Mutations in an antibody Fv modelled against Albugo coatomer subunit zeta

The starting design was an antibody Fv that sat across a largely helical face of coatomer subunit zeta from Albugo, touching it with both VH and VL. All structures and effects described here came from a model's assessment of the predicted interface, not from experiment.

Target: MLQCVFVHSERYGALLTRYFDISIPLHARKQLEAVVERWWKRKRQEIDGSDKVMMCNQSYVLIRFLGELRVTLVGTGEYDEFVLHDVMGVLSAFLTTQLKKLTESAFLENYAAVVISLDEIIQCSHWESTELVPSSTRT

Starting design: VH: EVQLVESGGGLVQPGRSLKLSCLASGSTFSSLSAKWIRQAPGKGLEWVASISDDGDSIYYADTVKGRFTISRDNARNTLYLQMTSLRSEDTALYYCAARDYSSTYTWKDFWGPGTVVTVSS VL: EIVLTQSPTTMAASPGEKVTLNCLASSSVMFVTWYQQKSGASPKLWIYGSRILASGVPNRFSGSGSGTSYSLAISSMEAEDVATYYCLHLGSRSRLTFGAGTKLELK

A model of the two together, with the target as the first chain:
Amino acid sequence: MLQCVFVHSERYGALLTRYFDISIPLHARKQLEAVVERWWKRKRQEIDGSDKVMMCNQSYVLIRFLGELRVTLVGTGEYDEFVLHDVMGVLSAFLTTQLKKLTESAFLENYAAVVISLDEIIQCSHWESTELVPSSTRT
Amino acid sequence: EVQLVESGGGLVQPGRSLKLSCLASGSTFSSLSAKWIRQAPGKGLEWVASISDDGDSIYYADTVKGRFTISRDNARNTLYLQMTSLRSEDTALYYCAARDYSSTYTWKDFWGPGTVVTVSS
Amino acid sequence: EIVLTQSPTTMAASPGEKVTLNCLASSSVMFVTWYQQKSGASPKLWIYGSRILASGVPNRFSGSGSGTSYSLAISSMEAEDVATYYCLHLGSRSRLTFGAGTKLELK
């Protein structure tokens, strides 16, 4: 199952945190987010334009950097590294087309449209309401 | 920007063996996952086998499992398909295909022109 | 195991005509990919993510669908659109499943 999608920026941190598996309790979500963030901070010094893959508690985690945006996919079961690469390819093309510029400001300006279109692409029935957390607007 | 060229096809009798090669040029093949896909005369596309970029993950279609072996030599930018116990239903045009996931804007898909394998008495 | 059933098997259309090609999955999938294959040529990626046009694909093409039912549409048929169109699903462990294809001909 595709468990969740994150979008982050350097300046604001989490721009989108969307869980498709609503059975995941809040503490487990925060733990996953923290593990992914720590792993990314270690790996960011090795930026070579390639996707970064890790395992976290039987989940595959795939990270791709798109301009100012960092996109994270988390999947289990049939959503292995092969399927996640395909999903990332689709999301990358969608974000590029939708935003025109891969910037945090473009993402925030088009947030509602991005969320609606993301749901249509992923076709998930389990929608989670915690979707935008700009650090400058929510602290 | 990857070009793929297959070779090694030909006419072969049932029960015999044949080895196909696919040479990649123009880009780093070692960073791409690769596949063999075949098309029988007048028929549709059929997946045959896949191999990961490092060669550690290998998968086969049920129709060829146990008879075909996919492999790669990243130093020589070459993909292989060793076919054994060939049958008439293996007669097809065999394509080499690779996908580049590193593009942030669009998928890039690379296909060779194919090599013909004919299995006939 | 996913099976993709394409319909119709063969279709003829006049220039300017709207064309719709169908792909039915045996169980729900997230999205499908479409390939165009002209006679004597290798397949070309045409539509991915069910609806995103590959580079160089004319805007008269569109993709749609969800769950088990997907389609490729041409708003106005042109002679260069004569080809066989395949839908495809990528599963775990790199398993590729192709539909049998729809051959689109000029009437």

Numbering runs sequentially along each chain rather than by an antibody scheme. In CDR-H3, VH Arg99 formed a salt bridge with target Asp86, and VH Tyr101 and Ser103 made backbone hydrogen bonds to target Arg64. VH Tyr59 and VL Ser94 met target Phe82, while VL Phe31 and Tyr48 covered the target's nonpolar Val87, Val90 and Ala93. Each step mutated the best design so far, called the parent.

Step 1 combined VL F31M, R51H and G91W, and predicted affinity fell sharply. The variant could not be placed reliably, so its contacts were unknown. It removed the VL Phe31 ring from target Val87 and Val90 and added bulk where VL Gly91 had grazed target Val83. VL Arg51 had been only peripheral.

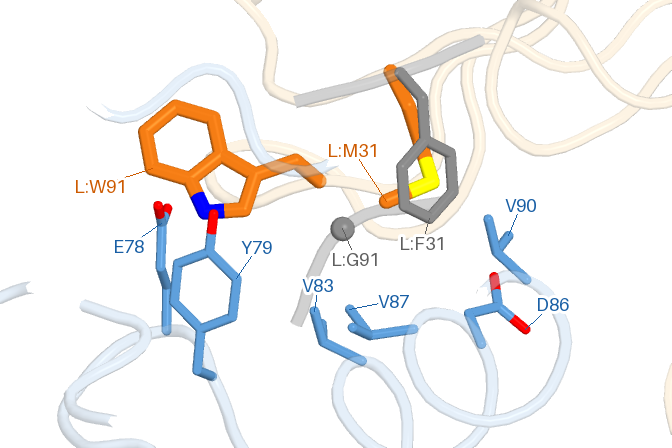
VL F31M and G91W overlaid on the parent's pose near target Val83, Val87 and Val90, with old side chains gray, new ones orange and target residues blue. Here and below, any dashes link polar atoms that lie close in one sampled model; only those that persist from model to model count as bonds in the text.

Step 2, VL M30Y, F31W and Y48L, gave a far poorer predicted binder with no dependable pose. VL Met30 had rested against target Leu2, Tyr79 and Ile122. All the replacements could pack against nonpolar surface, which suggests that shape mattered here as well as hydrophobicity.

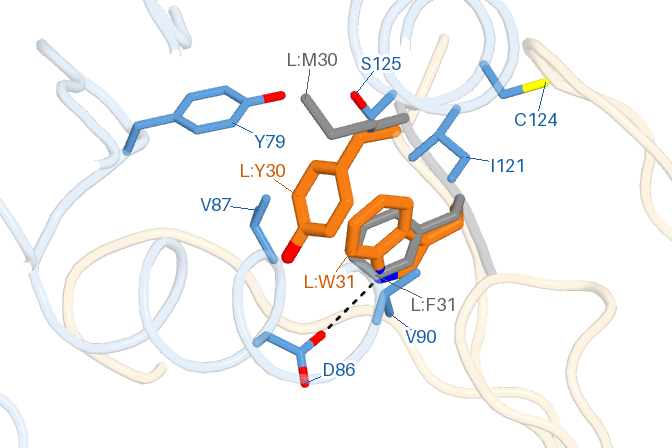
VL M30Y and F31W with target Tyr79, Val87, Val90 and Ile121.

With VL G49L and S92K in step 3, predicted affinity dropped steeply and the placement became uncertain. VL Ser92 had touched target Glu78, so lysine offered a complementary charge. VL Gly49, however, had just reached target Val90, and there may have been no room for a leucine.

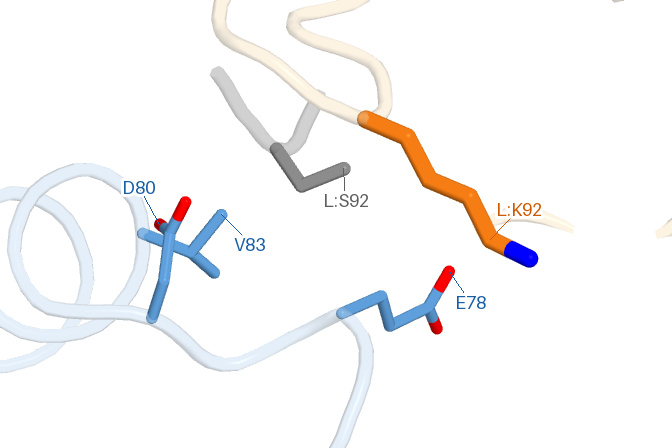
VL S92K overlaid on the parent's pose near target Glu78, Asp80 and Val83.

Step 4 paired VH S102N with VL G49L and yielded a much poorer predicted binder, again without a settled pose. VH Ser102 had no consistent target contact, making the recurring leucine the likelier cause.

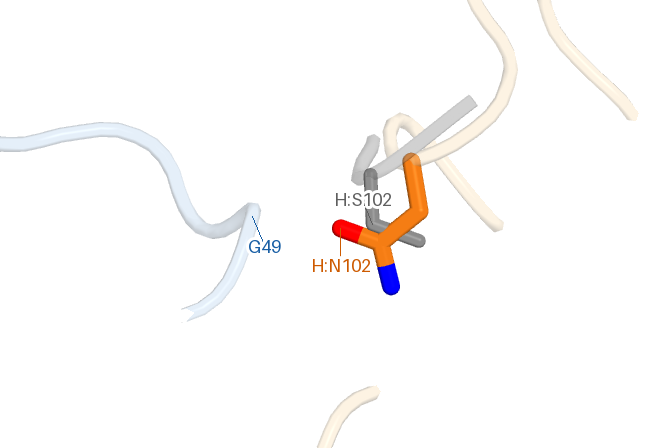
VH S102N overlaid on the parent's pose near target Gly49.

In step 5, VH Y101W with VL F31K and Y48V lowered predicted affinity greatly. No trustworthy complex emerged. Putting a charge against target Val87 and Val90 while shrinking VL Tyr48 plausibly spoiled the nonpolar packing, though the larger ring by target His85 could also have contributed.

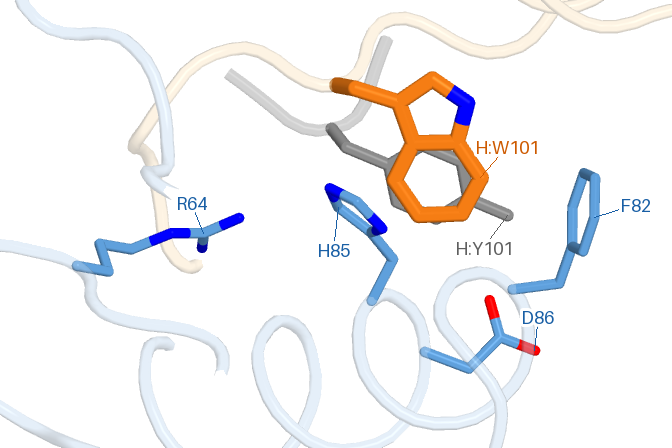
VH Y101W overlaid on the parent's pose near target Arg64, Phe82, His85 and Asp86.

VL G49F and S92A, in step 6, made a far poorer predicted binder whose position was unresolved. Alanine removed a hydroxyl beside target Glu78, and phenylalanine, like leucine before it, may have crowded target Val90.

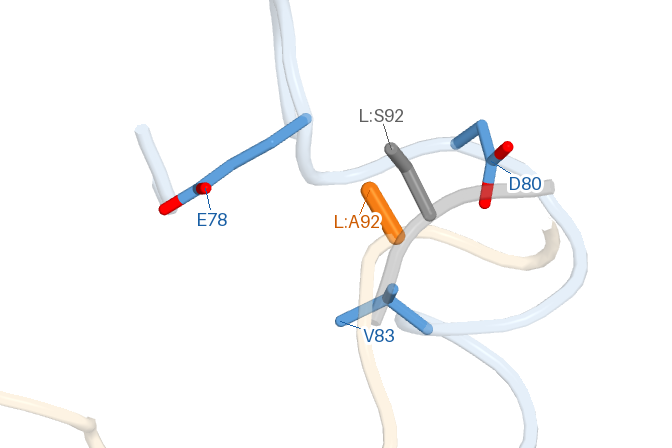
VL S92A overlaid on the parent's pose near target Glu78, Asp80 and Val83.

Step 7 introduced VH S103P and Y105D, and predicted affinity was about unchanged. VH Pro103 leaned on target Arg64 in place of the serine's backbone hydrogen bond, and VH Asp105 lost the tyrosine's contact with target Thr96. Neither original contact seemed essential, unless the mutations offset each other. The starting design remained the parent.

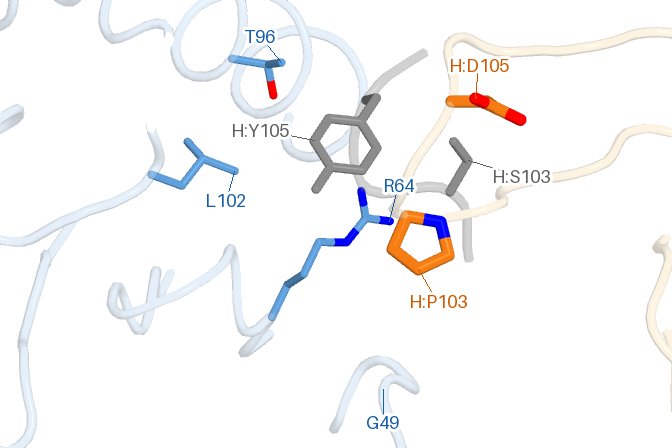
VH S103P and Y105D with target Gly49, Arg64, Thr96 and Leu102.

After VH Y101G and VL G49F in step 8, predicted affinity fell heavily, leaving no reliable pose. Glycine removed the ring that had lain against target His85, but the possible crowding at VL 49 was also present, so the cost could not be assigned.

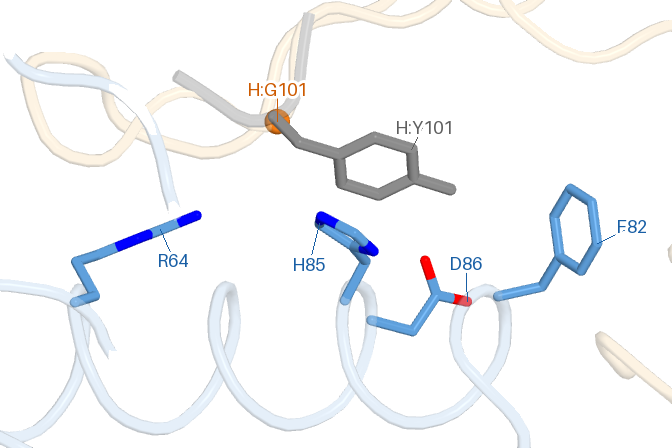
VH Y101G overlaid on the parent's pose near target Arg64, Phe82, His85 and Asp86.

Step 9 made VH W107M alone and produced a better predicted binder, which became the parent. The tryptophan had contacted target Asp86 and Gly89. Methionine kept only the latter contact, and the hydrogen bond from VH Ser103 to target Arg64 also disappeared. These losses do not explain the gain, although a slimmer, flexible side chain may have fitted the helix more easily.

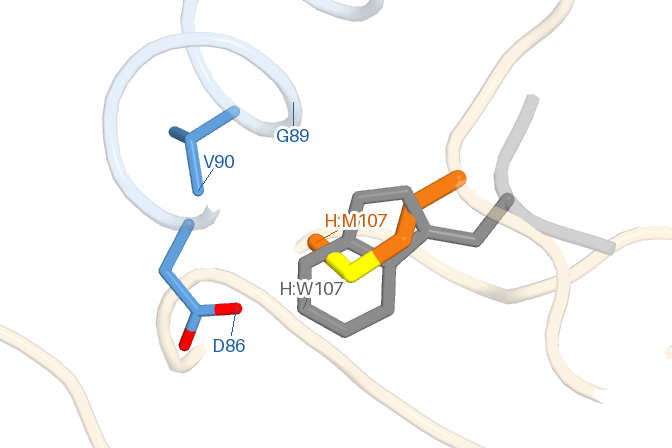
VH W107M with target Asp86, Gly89 and Val90.

Step 10, the single mutation VL S94W, sent predicted affinity far down. The serine had sat against target Phe82, whereas the variant had no clear placement. An indole was probably too large for that space.

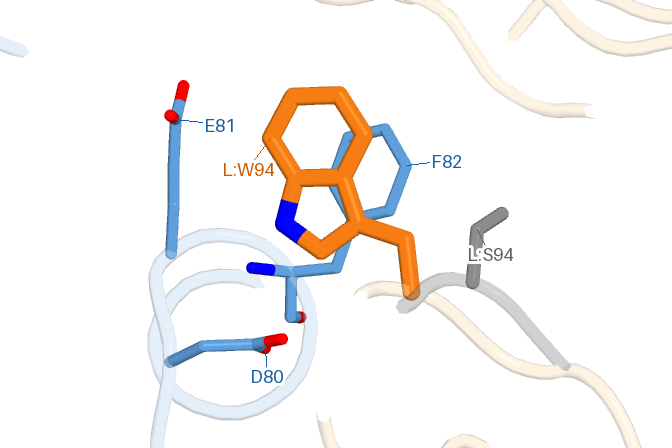
VL S94W with target Asp80, Glu81 and Phe82.

VH M107S and VL G91I came together in step 11, giving a much poorer predicted binder with an uncertain pose. Serine may have been too short to replace methionine against target Gly89, or the branched isoleucine may have crowded target Val83.

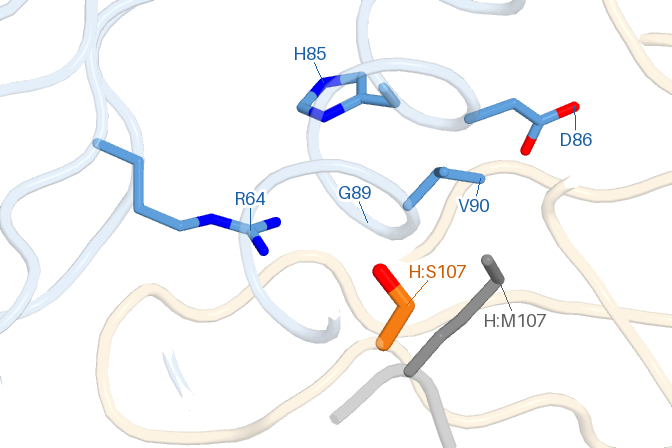
VH M107S with target His85, Asp86, Gly89 and Val90.

In step 12, VH S52R and VL F31L cut predicted affinity severely, and no firm pose remained. VH Ser52 had only brushed target Glu81 and Phe82, where arginine may have been too bulky despite its favorable charge. Leucine may also have covered target Val87, Val90 and Ile121 less well than VL Phe31 had.

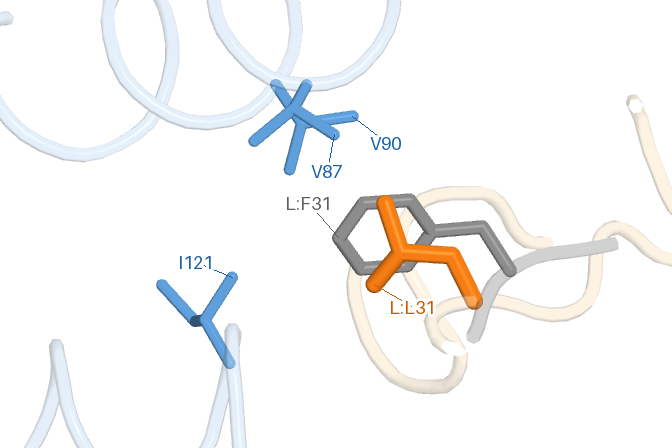
VL F31L with target Val87, Val90 and Ile121.

Step 13 brought VH S31R and VL S94A, and predicted affinity rose. VH Ser31 had lacked a stable contact, but the longer arginine hydrogen-bonded to the backbone of target Asp48. VL Ala94 stayed against target Phe82, where a small nonpolar group may suit the ring. Either could account for the gain, and both were carried forward.

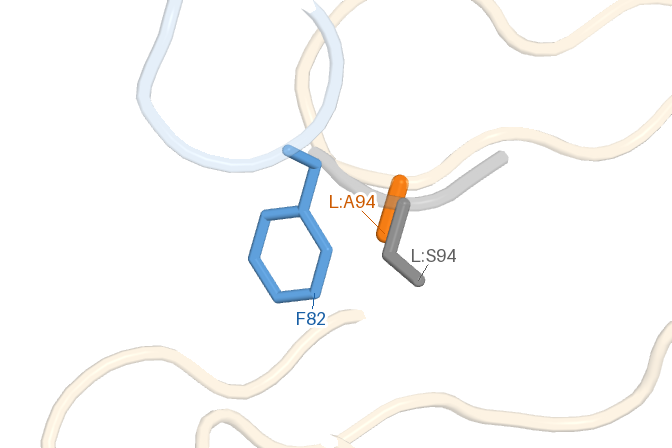
VL S94A with target Phe82.

Step 14 added VH R99K, VH D109E and VL L96S, and the result was a better predicted binder that replaced the parent. VH Lys99 preserved the salt bridge to target Asp86, while the other mutated positions made no lasting target contact before or after. The contacts left the improvement unexplained.

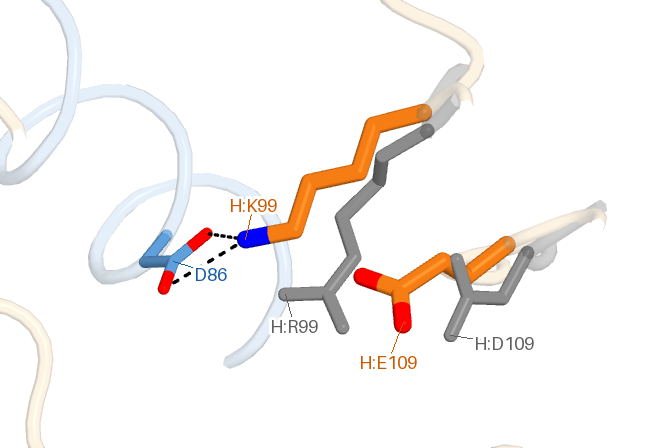
VH R99K and D109E with target Asp86.

The best design overall carried VH S31R, R99K, W107M and D109E with VL S94A and L96S. It was a far better predicted binder than the start, with a confidently modelled interface.

Final design: VH: EVQLVESGGGLVQPGRSLKLSCLASGSTFSRLSAKWIRQAPGKGLEWVASISDDGDSIYYADTVKGRFTISRDNARNTLYLQMTSLRSEDTALYYCAAKDYSSTYTMKEFWGPGTVVTVSS VL: EIVLTQSPTTMAASPGEKVTLNCLASSSVMFVTWYQQKSGASPKLWIYGSRILASGVPNRFSGSGSGTSYSLAISSMEAEDVATYYCLHLGSRARSTFGAGTKLELK

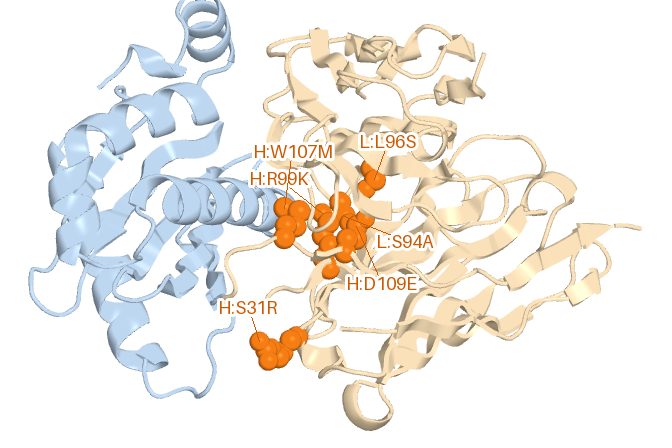
The final complex, with the target pale blue, the binder pale orange and side chains that differ from the start as orange spheres.

Taken together, the predictions favored a positive side chain at VH 99 facing target Asp86, and methionine over tryptophan at VH 107, which lay against that aspartate in the final complex. Target Phe82 was enclosed by VH Tyr59 and VL Leu90 together with small residues: VH Ser50, VH Ser52 and VL Ala94. The nonpolar patch around target Val90 stayed covered by the aromatic VL Phe31 and Tyr48, joined by VL Ile52. VH 103 and 105 appeared more tolerant.

The clearest thing to avoid was bulk at VL 94, where tryptophan alone sharply lowered predicted affinity. The predictions also favored keeping VL Gly49, VL Gly91, VL Phe31, VL Tyr48 and VH Tyr101. Every variant that replaced any of them was a far poorer predicted binder, though each carried other mutations too.